Researcher: The target is a YtkA-like domain-containing protein from Herpetosiphon, possibly just one domain of it: MLRYTQLILLSLILVSLLGCSRTPSDDPRLNISLEQTPSTMAVQTIVLSISDGATPLENAKVQIEATMTHAGMPSQIVQLEPLGAGKYQANIDFSMLGEWVLIVNVTESNGAVMQRTLPAFNIQ

The starting design is a 68-residue minibinder: DLRRIRRIADEGDVRRALRELQERYFYYNDRVQEAKAAGRAGSAEARRDKRRAERIMALSRELARRLQ

Structure prediction before any mutation:
């Protein structure tokens, strides 16, 4: 009786720990660059170039979370469409002036996942 | 007072008007987020603050089109 209770409690603790990890680690192997830094308060096209060394990263699933650095601001989450040659594109609505960041989530075809926050930029 | 801010933009100082709108947006949006965290998102005060923030955002989008 008590042994099963201890096992159930340990299992619940382990499941809770596994369920708390929601953010993938960065993978410094990948080069991610933003082709043109947005500057205008408008809907703008974003293109990322992603490579593994000199080799363009093909057939990845790429998601951006666009948000302001001011606390409490809503995020805009978009999936990027592949353009080929390691390029990925989406439209993002930069609806406020000020400092923004893009948080990039990459899932490779082999299942590897990573997240990277790009350098902040200003919409003016 | 949104009428004053619109007048600033109409007189040609669109970026100043946008900065003033954004400052006011942060004020009301922060209050909405605080109310939400406290379980009071449904209160009359929180609803009014949300509506004010929405009107400010709408004017910001309208004025921003003048910069494009």
């Amino acid at each position: 009786m008590l042994r099963y209770t201890q096992l159930i409690l340990l299992s619940l603790i382990l499941v809770s720990l596994l369920g708390c990890s929601r953010t993938p680690s960065d993978d410094p192997r990948l080069n991610i660059s933003l082709e043109q830094t947005p500057s205008t308060m408008a809907v703008q096209t974003i293109v990322l170039s992603i490579s593994d060394g000199a080799t363009p990263l093909e057939n990845a699933k790429v998601q951006i979370e666009a948000t302001m650095t001011h606390a409490g601001m809503p995020s805009q989450i978009v999936q990027l469409e592949p353009l080929g040659a390691g390029k990925y594109q989406a439209n993002i609505d930069f609806s406020m002036l000020g400092e923004w960041v893009l948080i990039v989530n990459v899932t490779e075809s082999n299942g590897a996942v990573m997240q990277r926050t790009l350098p902040a930029f200003n919409i003016q | 007072d949104l009428r004053r801010i619109r007048r600033i933009a109409d007189e040609g100082d669109v970026r100043r008007a946008l900065r003033e709108l954004q400052e006011r947006y942060f004020y009301y949006n922060d209050r909405v987020q605080e109310a939400k965290a406290a379980g009071r998102a449904g209160s009359a005060e929180a609803r009014r603050d949300k509506r004010r923030a929405e009107r400010i955002m709408a004017l910001s989008r309208e004025l921003a089109r003048r910069l494009q």

What is the site like?

Modeller: It combines target strand residues A42, V43, Q76, D93 and F94 with loop residues M41, H70 to P74, and S95 to L97. Every structure and outcome here is predicted, not measured.

Researcher: Do R to E at position 16 and F to M at position 26, in the binder's second helix, help or hurt?

Modeller: They help, by prediction. The starting design has no reliable placement, whereas this mutant rests M26 against target H70 and M73. E16 makes no lasting contact, though neither substitution can be credited alone. This becomes the reference, the best design so far, on which new mutants are built.

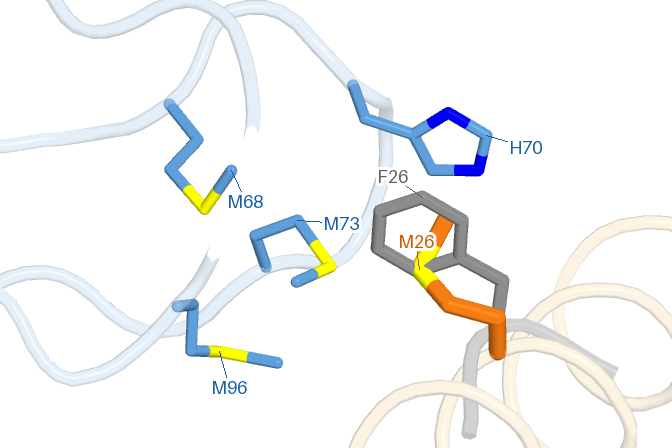
F to M at position 26 near target H70 and M73, with the old side chain gray, the new orange and target residues blue. Each close-up shows one of several predicted models, with close polar atoms joined by dashes; only those that persist from model to model count as bonds in the text.

Researcher: Does N to S at position 29 make a better binder?

Modeller: No, a far worse one in the model. N29 hydrogen-bonds to the backbone of target A71 and lies against G72. Serine is probably too short to reach, and the mutant finds no convincing position.

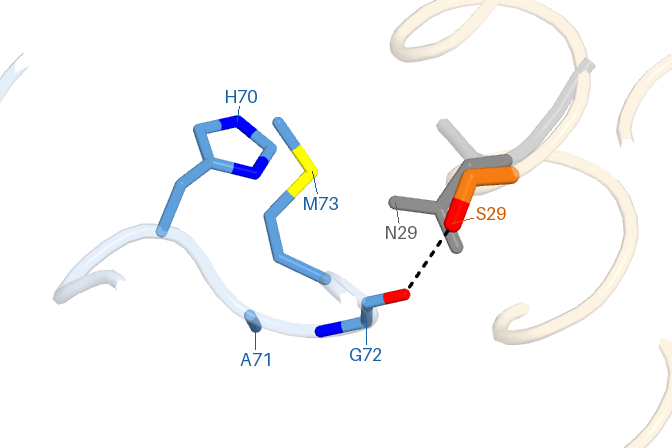
N to S at position 29, beside target A71 and G72.

Researcher: Which way do Q to N at position 22, S to A at position 60 and A to V at position 64 push binding?

Modeller: Upward, as computed. N22 keeps glutamine's hydrogen bond to the target's L97 backbone and adds one to S95's. In helix 3, A60 only grazes target S95, as serine does, but V64 settles against A42, D93 and S95, where alanine makes little contact. Binder R65 gains target V43 and a salt bridge to D93, while binder R19 leaves L97. All three substitutions carry forward.

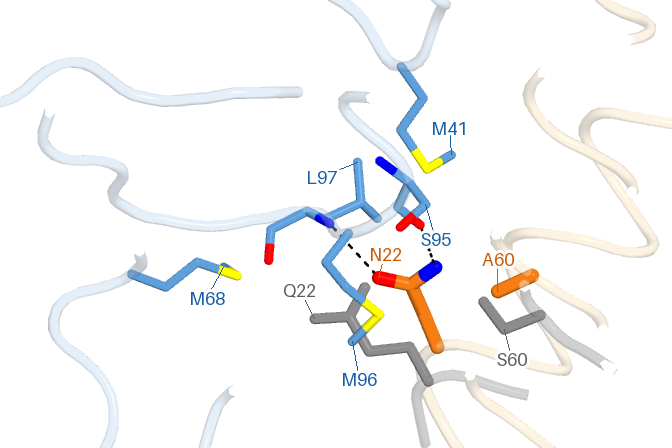
Q to N at position 22 and S to A at position 60, near target S95 to L97.

Researcher: Would Q to N at position 33 give a stronger or weaker candidate?

Modeller: Much weaker, the prediction suggests, with no dependable docking. Q33 leans on target A71 and G72, and an amide one carbon shorter may not span the gap.

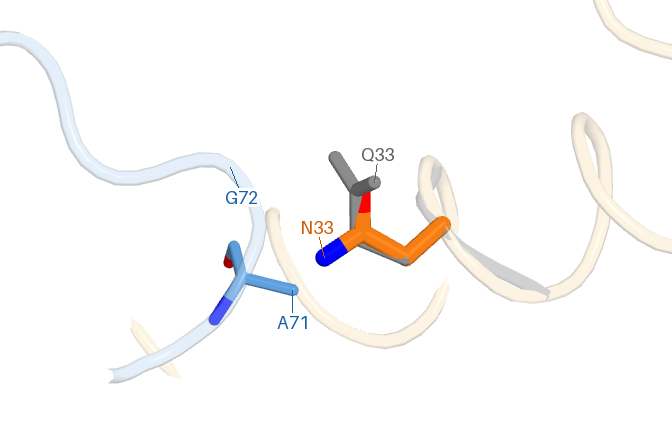
Q to N at position 33, overlaid on the reference pose by target A71 and G72.

Researcher: How would L to N at position 18, Y to F at position 25 and M to V at position 57 change the interaction?

Modeller: They are expected to weaken it greatly. N18 retains target M41 and adds a bond to the S95 backbone, and binder R61 gains target Q76 and D93. However, F25 loses target P74 and V57 loses M96, so the reduced nonpolar cover may outweigh those gains.

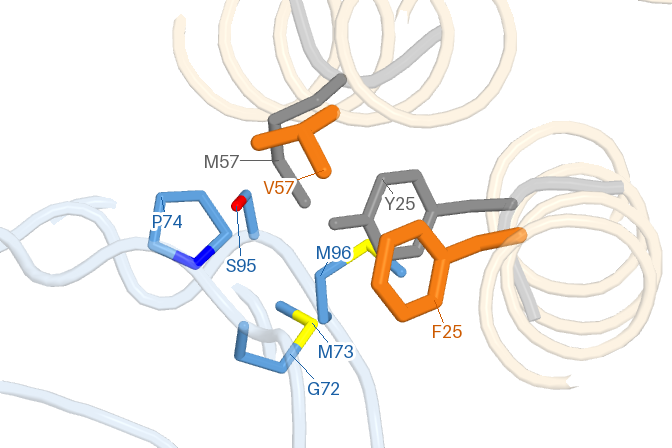
Y to F at position 25 and M to V at position 57, around target P74 and M96.

Researcher: How does V to H at position 64 stack up against the reference?

Modeller: Far behind on predicted binding, without a settled placement. Valine fits against target A42, D93 and S95, where a larger, polar ring probably cannot.

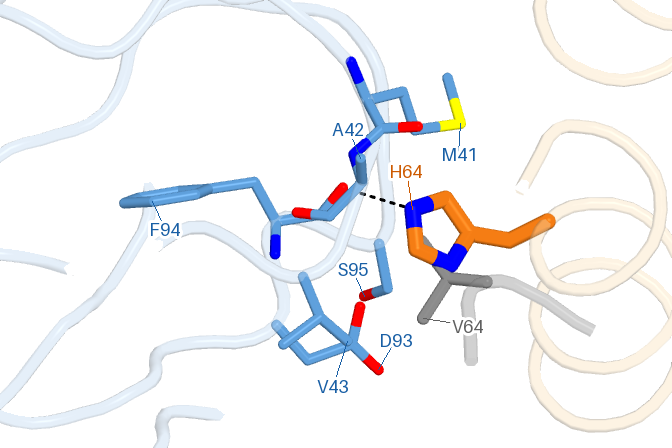
V to H at position 64, facing target A42, D93 and S95.

Researcher: Rate D to G at position 30: helpful, harmful or neutral?

Modeller: Very harmful in the model, which no longer places the binder reliably. Glycine removes the hydrogen bond to target H70 and may also loosen helix 2.

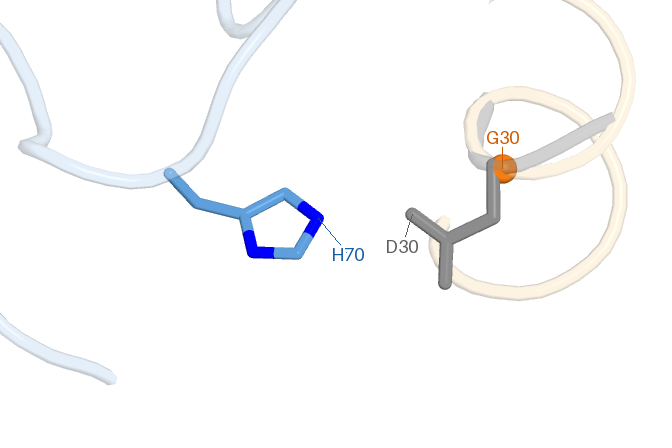
D to G at position 30, overlaid on the reference pose by target H70.

Researcher: Does V to A at position 64 improve the binder?

Modeller: No, predicted binding is much worse. Alanine keeps target S95 but loses A42 and D93, and binder R65 loses its salt bridge. This reversal isolates valine as an important part of the earlier gain.

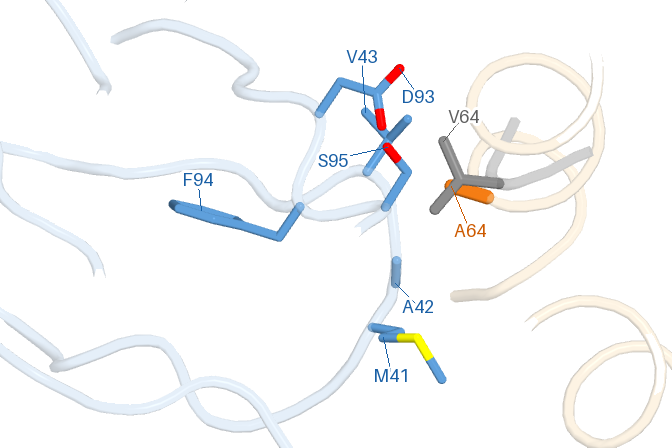
V to A at position 64, facing target A42, D93 and S95.

Researcher: In which direction do Y to F at position 25, N to F at position 29 and L to R at position 67 move binding?

Modeller: Steeply downward, by prediction, leaving no clear binding mode. In the reference, Y25 covers target M73, P74 and M96, N29 bonds to target A71, and L67 touches target M41 and A42. Phenylalanine cannot supply asparagine's bond, but any of the three could contribute.

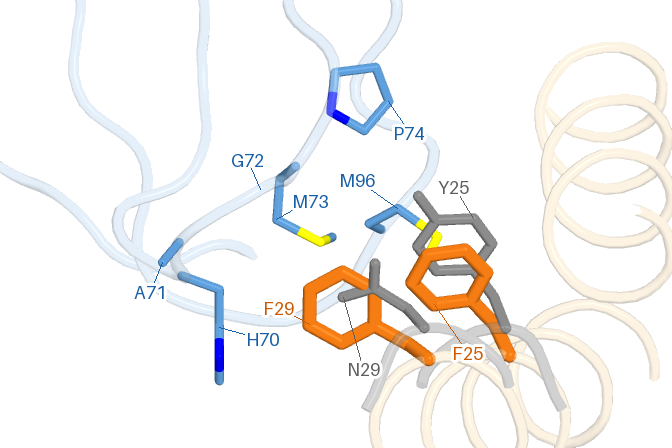
Y to F at position 25 and N to F at position 29, along target H70 to P74.

Researcher: Is the mutant with M to Y at position 57 a stronger or weaker candidate?

Modeller: Stronger, as modelled, and it becomes the reference. Like methionine, tyrosine lies on target P74 and M96, but its flat ring may suit the proline better. Binder R61 gains contact with target Q76 and a salt bridge to D93, while binder L67 leaves A42.

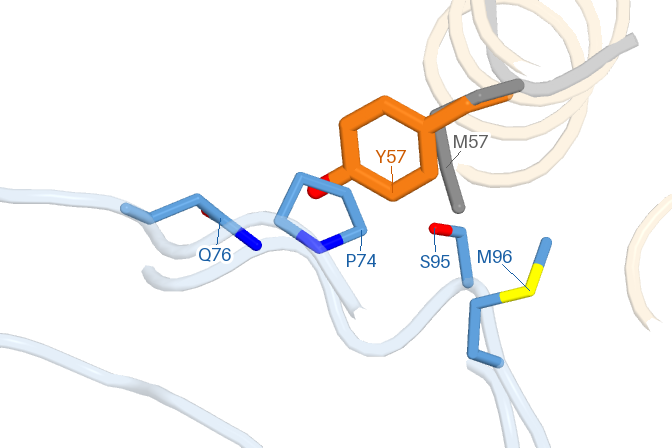
M to Y at position 57, beside target P74, Q76 and M96.

Researcher: What would Y to D at position 57 do to the interaction?

Modeller: Weaken it severely, according to the prediction, with no trustworthy placement. A short, charged side chain is probably a poor cover for the target's nonpolar P74 and M96.

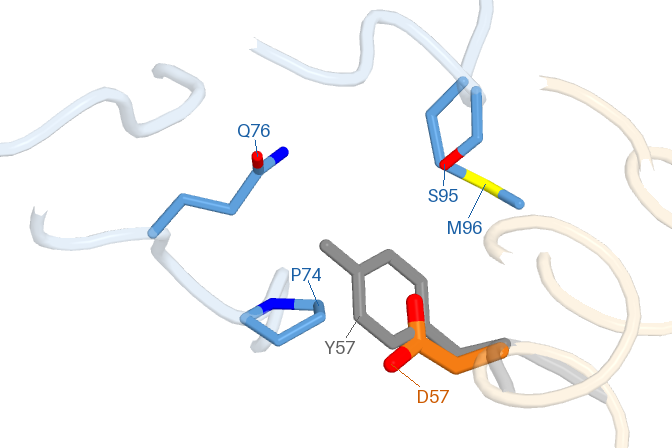
Y to D at position 57, overlaid on the reference pose by target P74 and M96.

Researcher: Where do D to Y at position 30 and R to S at position 61 leave the mutant against the reference?

Modeller: Far behind in the model, and its docking is uncertain. D30's bond to target H70 and R61's salt bridge to target D93 disappear together, so their costs cannot be separated.

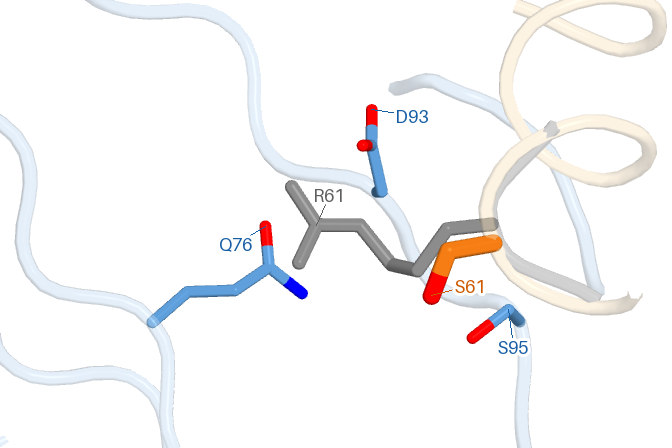
R to S at position 61, overlaid on the reference pose by target Q76 and D93.

Researcher: Does N to Q at position 29 help, hurt or do nothing?

Modeller: It hurts predicted binding badly. Glutamine only brushes target A71 and G72, losing the backbone bond. Binder Y25 also loses its bond to target G72 and contact with P74, and binder D30 its bond to H70. One extra carbon seems to disturb the fit along the whole loop.

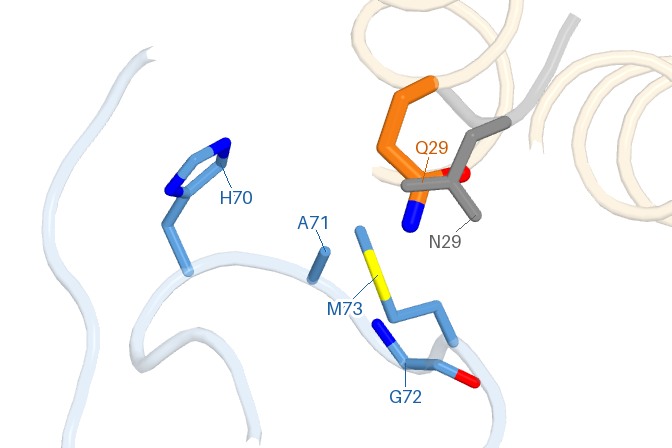
N to Q at position 29, beside target H70 to M73.

Researcher: Do M to F at position 26, Y to K at position 57 and V to M at position 64 make a better binder?

Modeller: No, a much worse one as computed, with no firm placement. They alter three packing points, against target H70 and M73, P74 and M96, and A42, D93 and S95 respectively. Altered shape or added charge could be responsible.

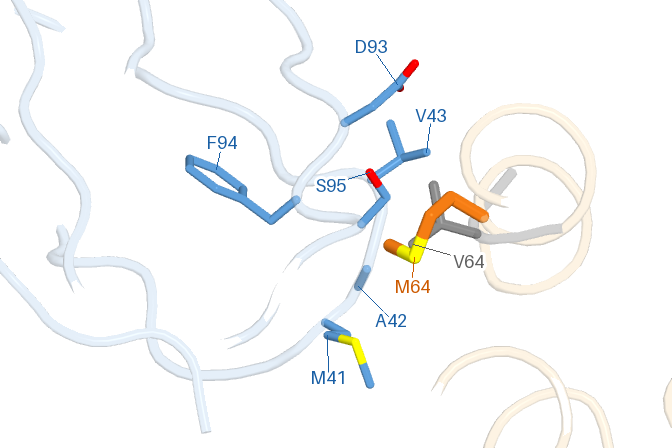
V to M at position 64, overlaid on the reference pose by target A42, D93 and S95.

Researcher: Which way does binding go with N to Q at position 22, Y to L at position 57 and A to M at position 60?

Modeller: Sharply downward in the prediction. Q22 lacks the bond to target S95, L57 loses target M96, and binder R61 leaves target Q76 and D93. M60 now rests on M96, and binder R19 and L67 regain target L97 and A42, apparently without compensating.

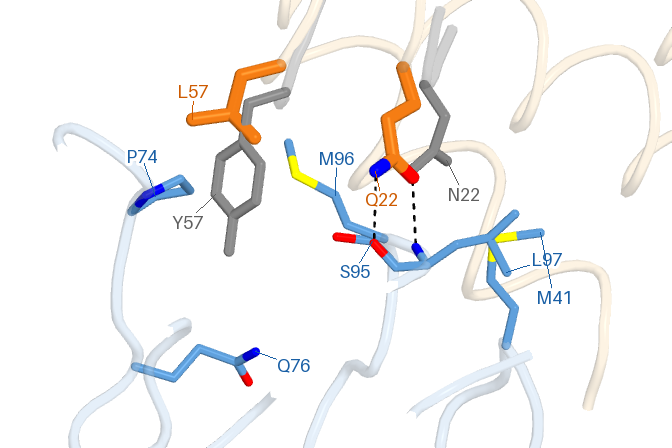
N to Q at position 22 and Y to L at position 57, near target P74, S95 and M96.

Researcher: Would R to L at position 65 make a stronger or weaker candidate?

Modeller: Neither; predicted binding is about equal, and the reference stays. Leucine merely skims target V43 and gives up arginine's salt bridge to D93. That bridge may be dispensable because binder R61 also pairs with D93.

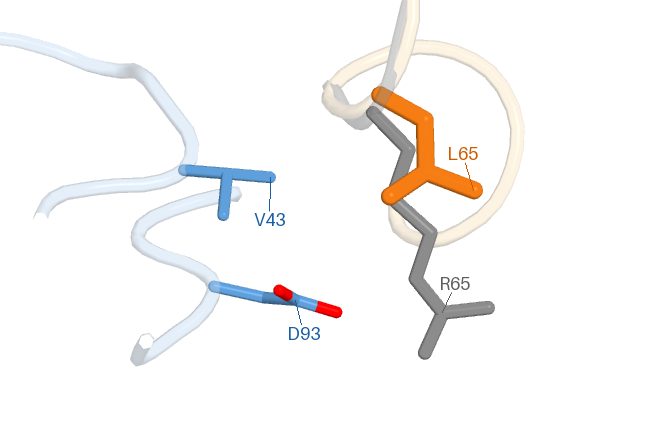
R to L at position 65, beside target V43 and D93.

Researcher: How would Y to I at position 57, A to F at position 60 and L to Q at position 67 affect the interaction?

Modeller: They would greatly weaken it in the model, leaving the placement unresolved. The ring over target P74 and M96 is gone, and phenylalanine may crowd target S95 and M96, which alanine just grazes. Binder L67 has only faint contact with target M41 to lose, but no substitution is isolated.

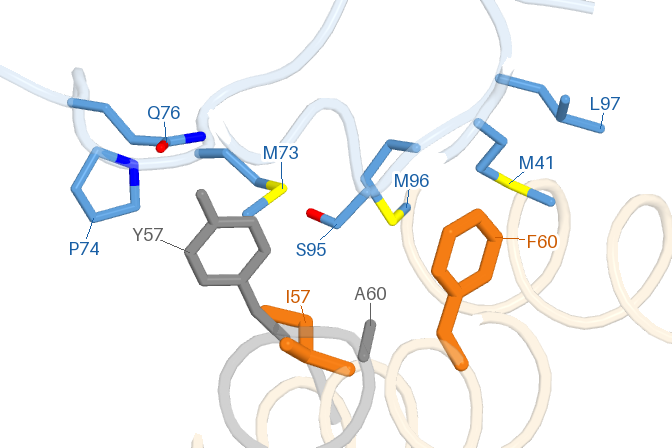
Y to I at position 57 and A to F at position 60, near target P74, S95 and M96.

Researcher: How does N to L at position 29 compare with the reference?

Modeller: Far behind, by prediction. Leucine is similar in size and still touches target A71, but cannot hydrogen-bond to it. Binder R15 and Y25 lose their bonds to the target backbone at M41 and G72, and binder N22 stops packing against L97. Alongside serine and glutamine, this suggests that both length and polarity matter here.

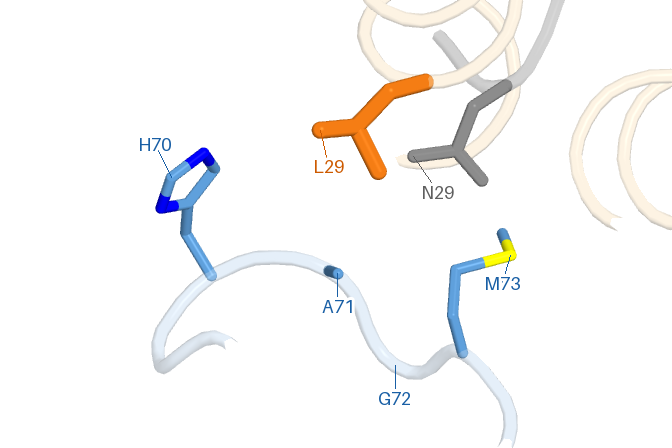
N to L at position 29, beside target A71 and G72.

Researcher: Which design is best overall?

Modeller: The one carrying E16, N22, M26, Y57, A60 and V64, predicted to bind far better than the start: DLRRIRRIADEGDVREALRELNERYMYYNDRVQEAKAAGRAGSAEARRDKRRAERIYALARELVRRLQ

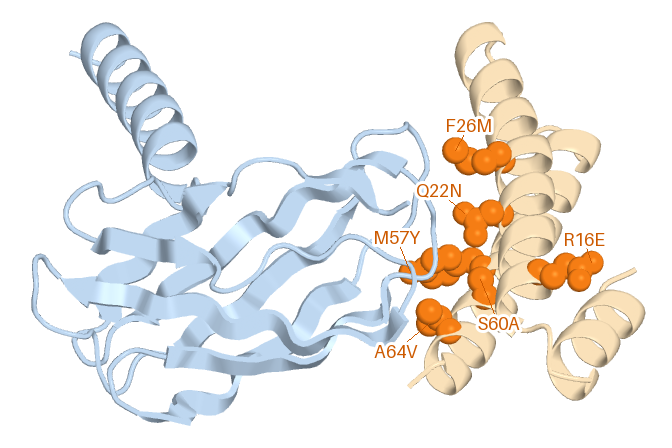
The final complex, with the target pale blue, the binder pale orange and side chains that differ from the start as orange spheres.

Researcher: What does this target want from a binder?

Modeller: On helix 2, the predictions favor polar side chains of just the length to meet the target's loops: N22 for the S95 and L97 backbone, N29 for the A71 backbone, D30 for H70 and Q33 against A71. Binder L18, Y25 and M26 add packing against the target's methionines, though their individual worth is untested.

On helix 3, they favor tyrosine at 57 over target P74 and M96, and compact valine at 64 against target A42, D93 and S95. Binder R61 pairs with D93, while position 65 tolerates leucine. They argue against replacing N29, shortening Q33, removing D30's side chain, putting aspartate at 57, or using alanine or histidine at 64. Bulk at 60 also looks unfavorable, but appears only alongside other substitutions.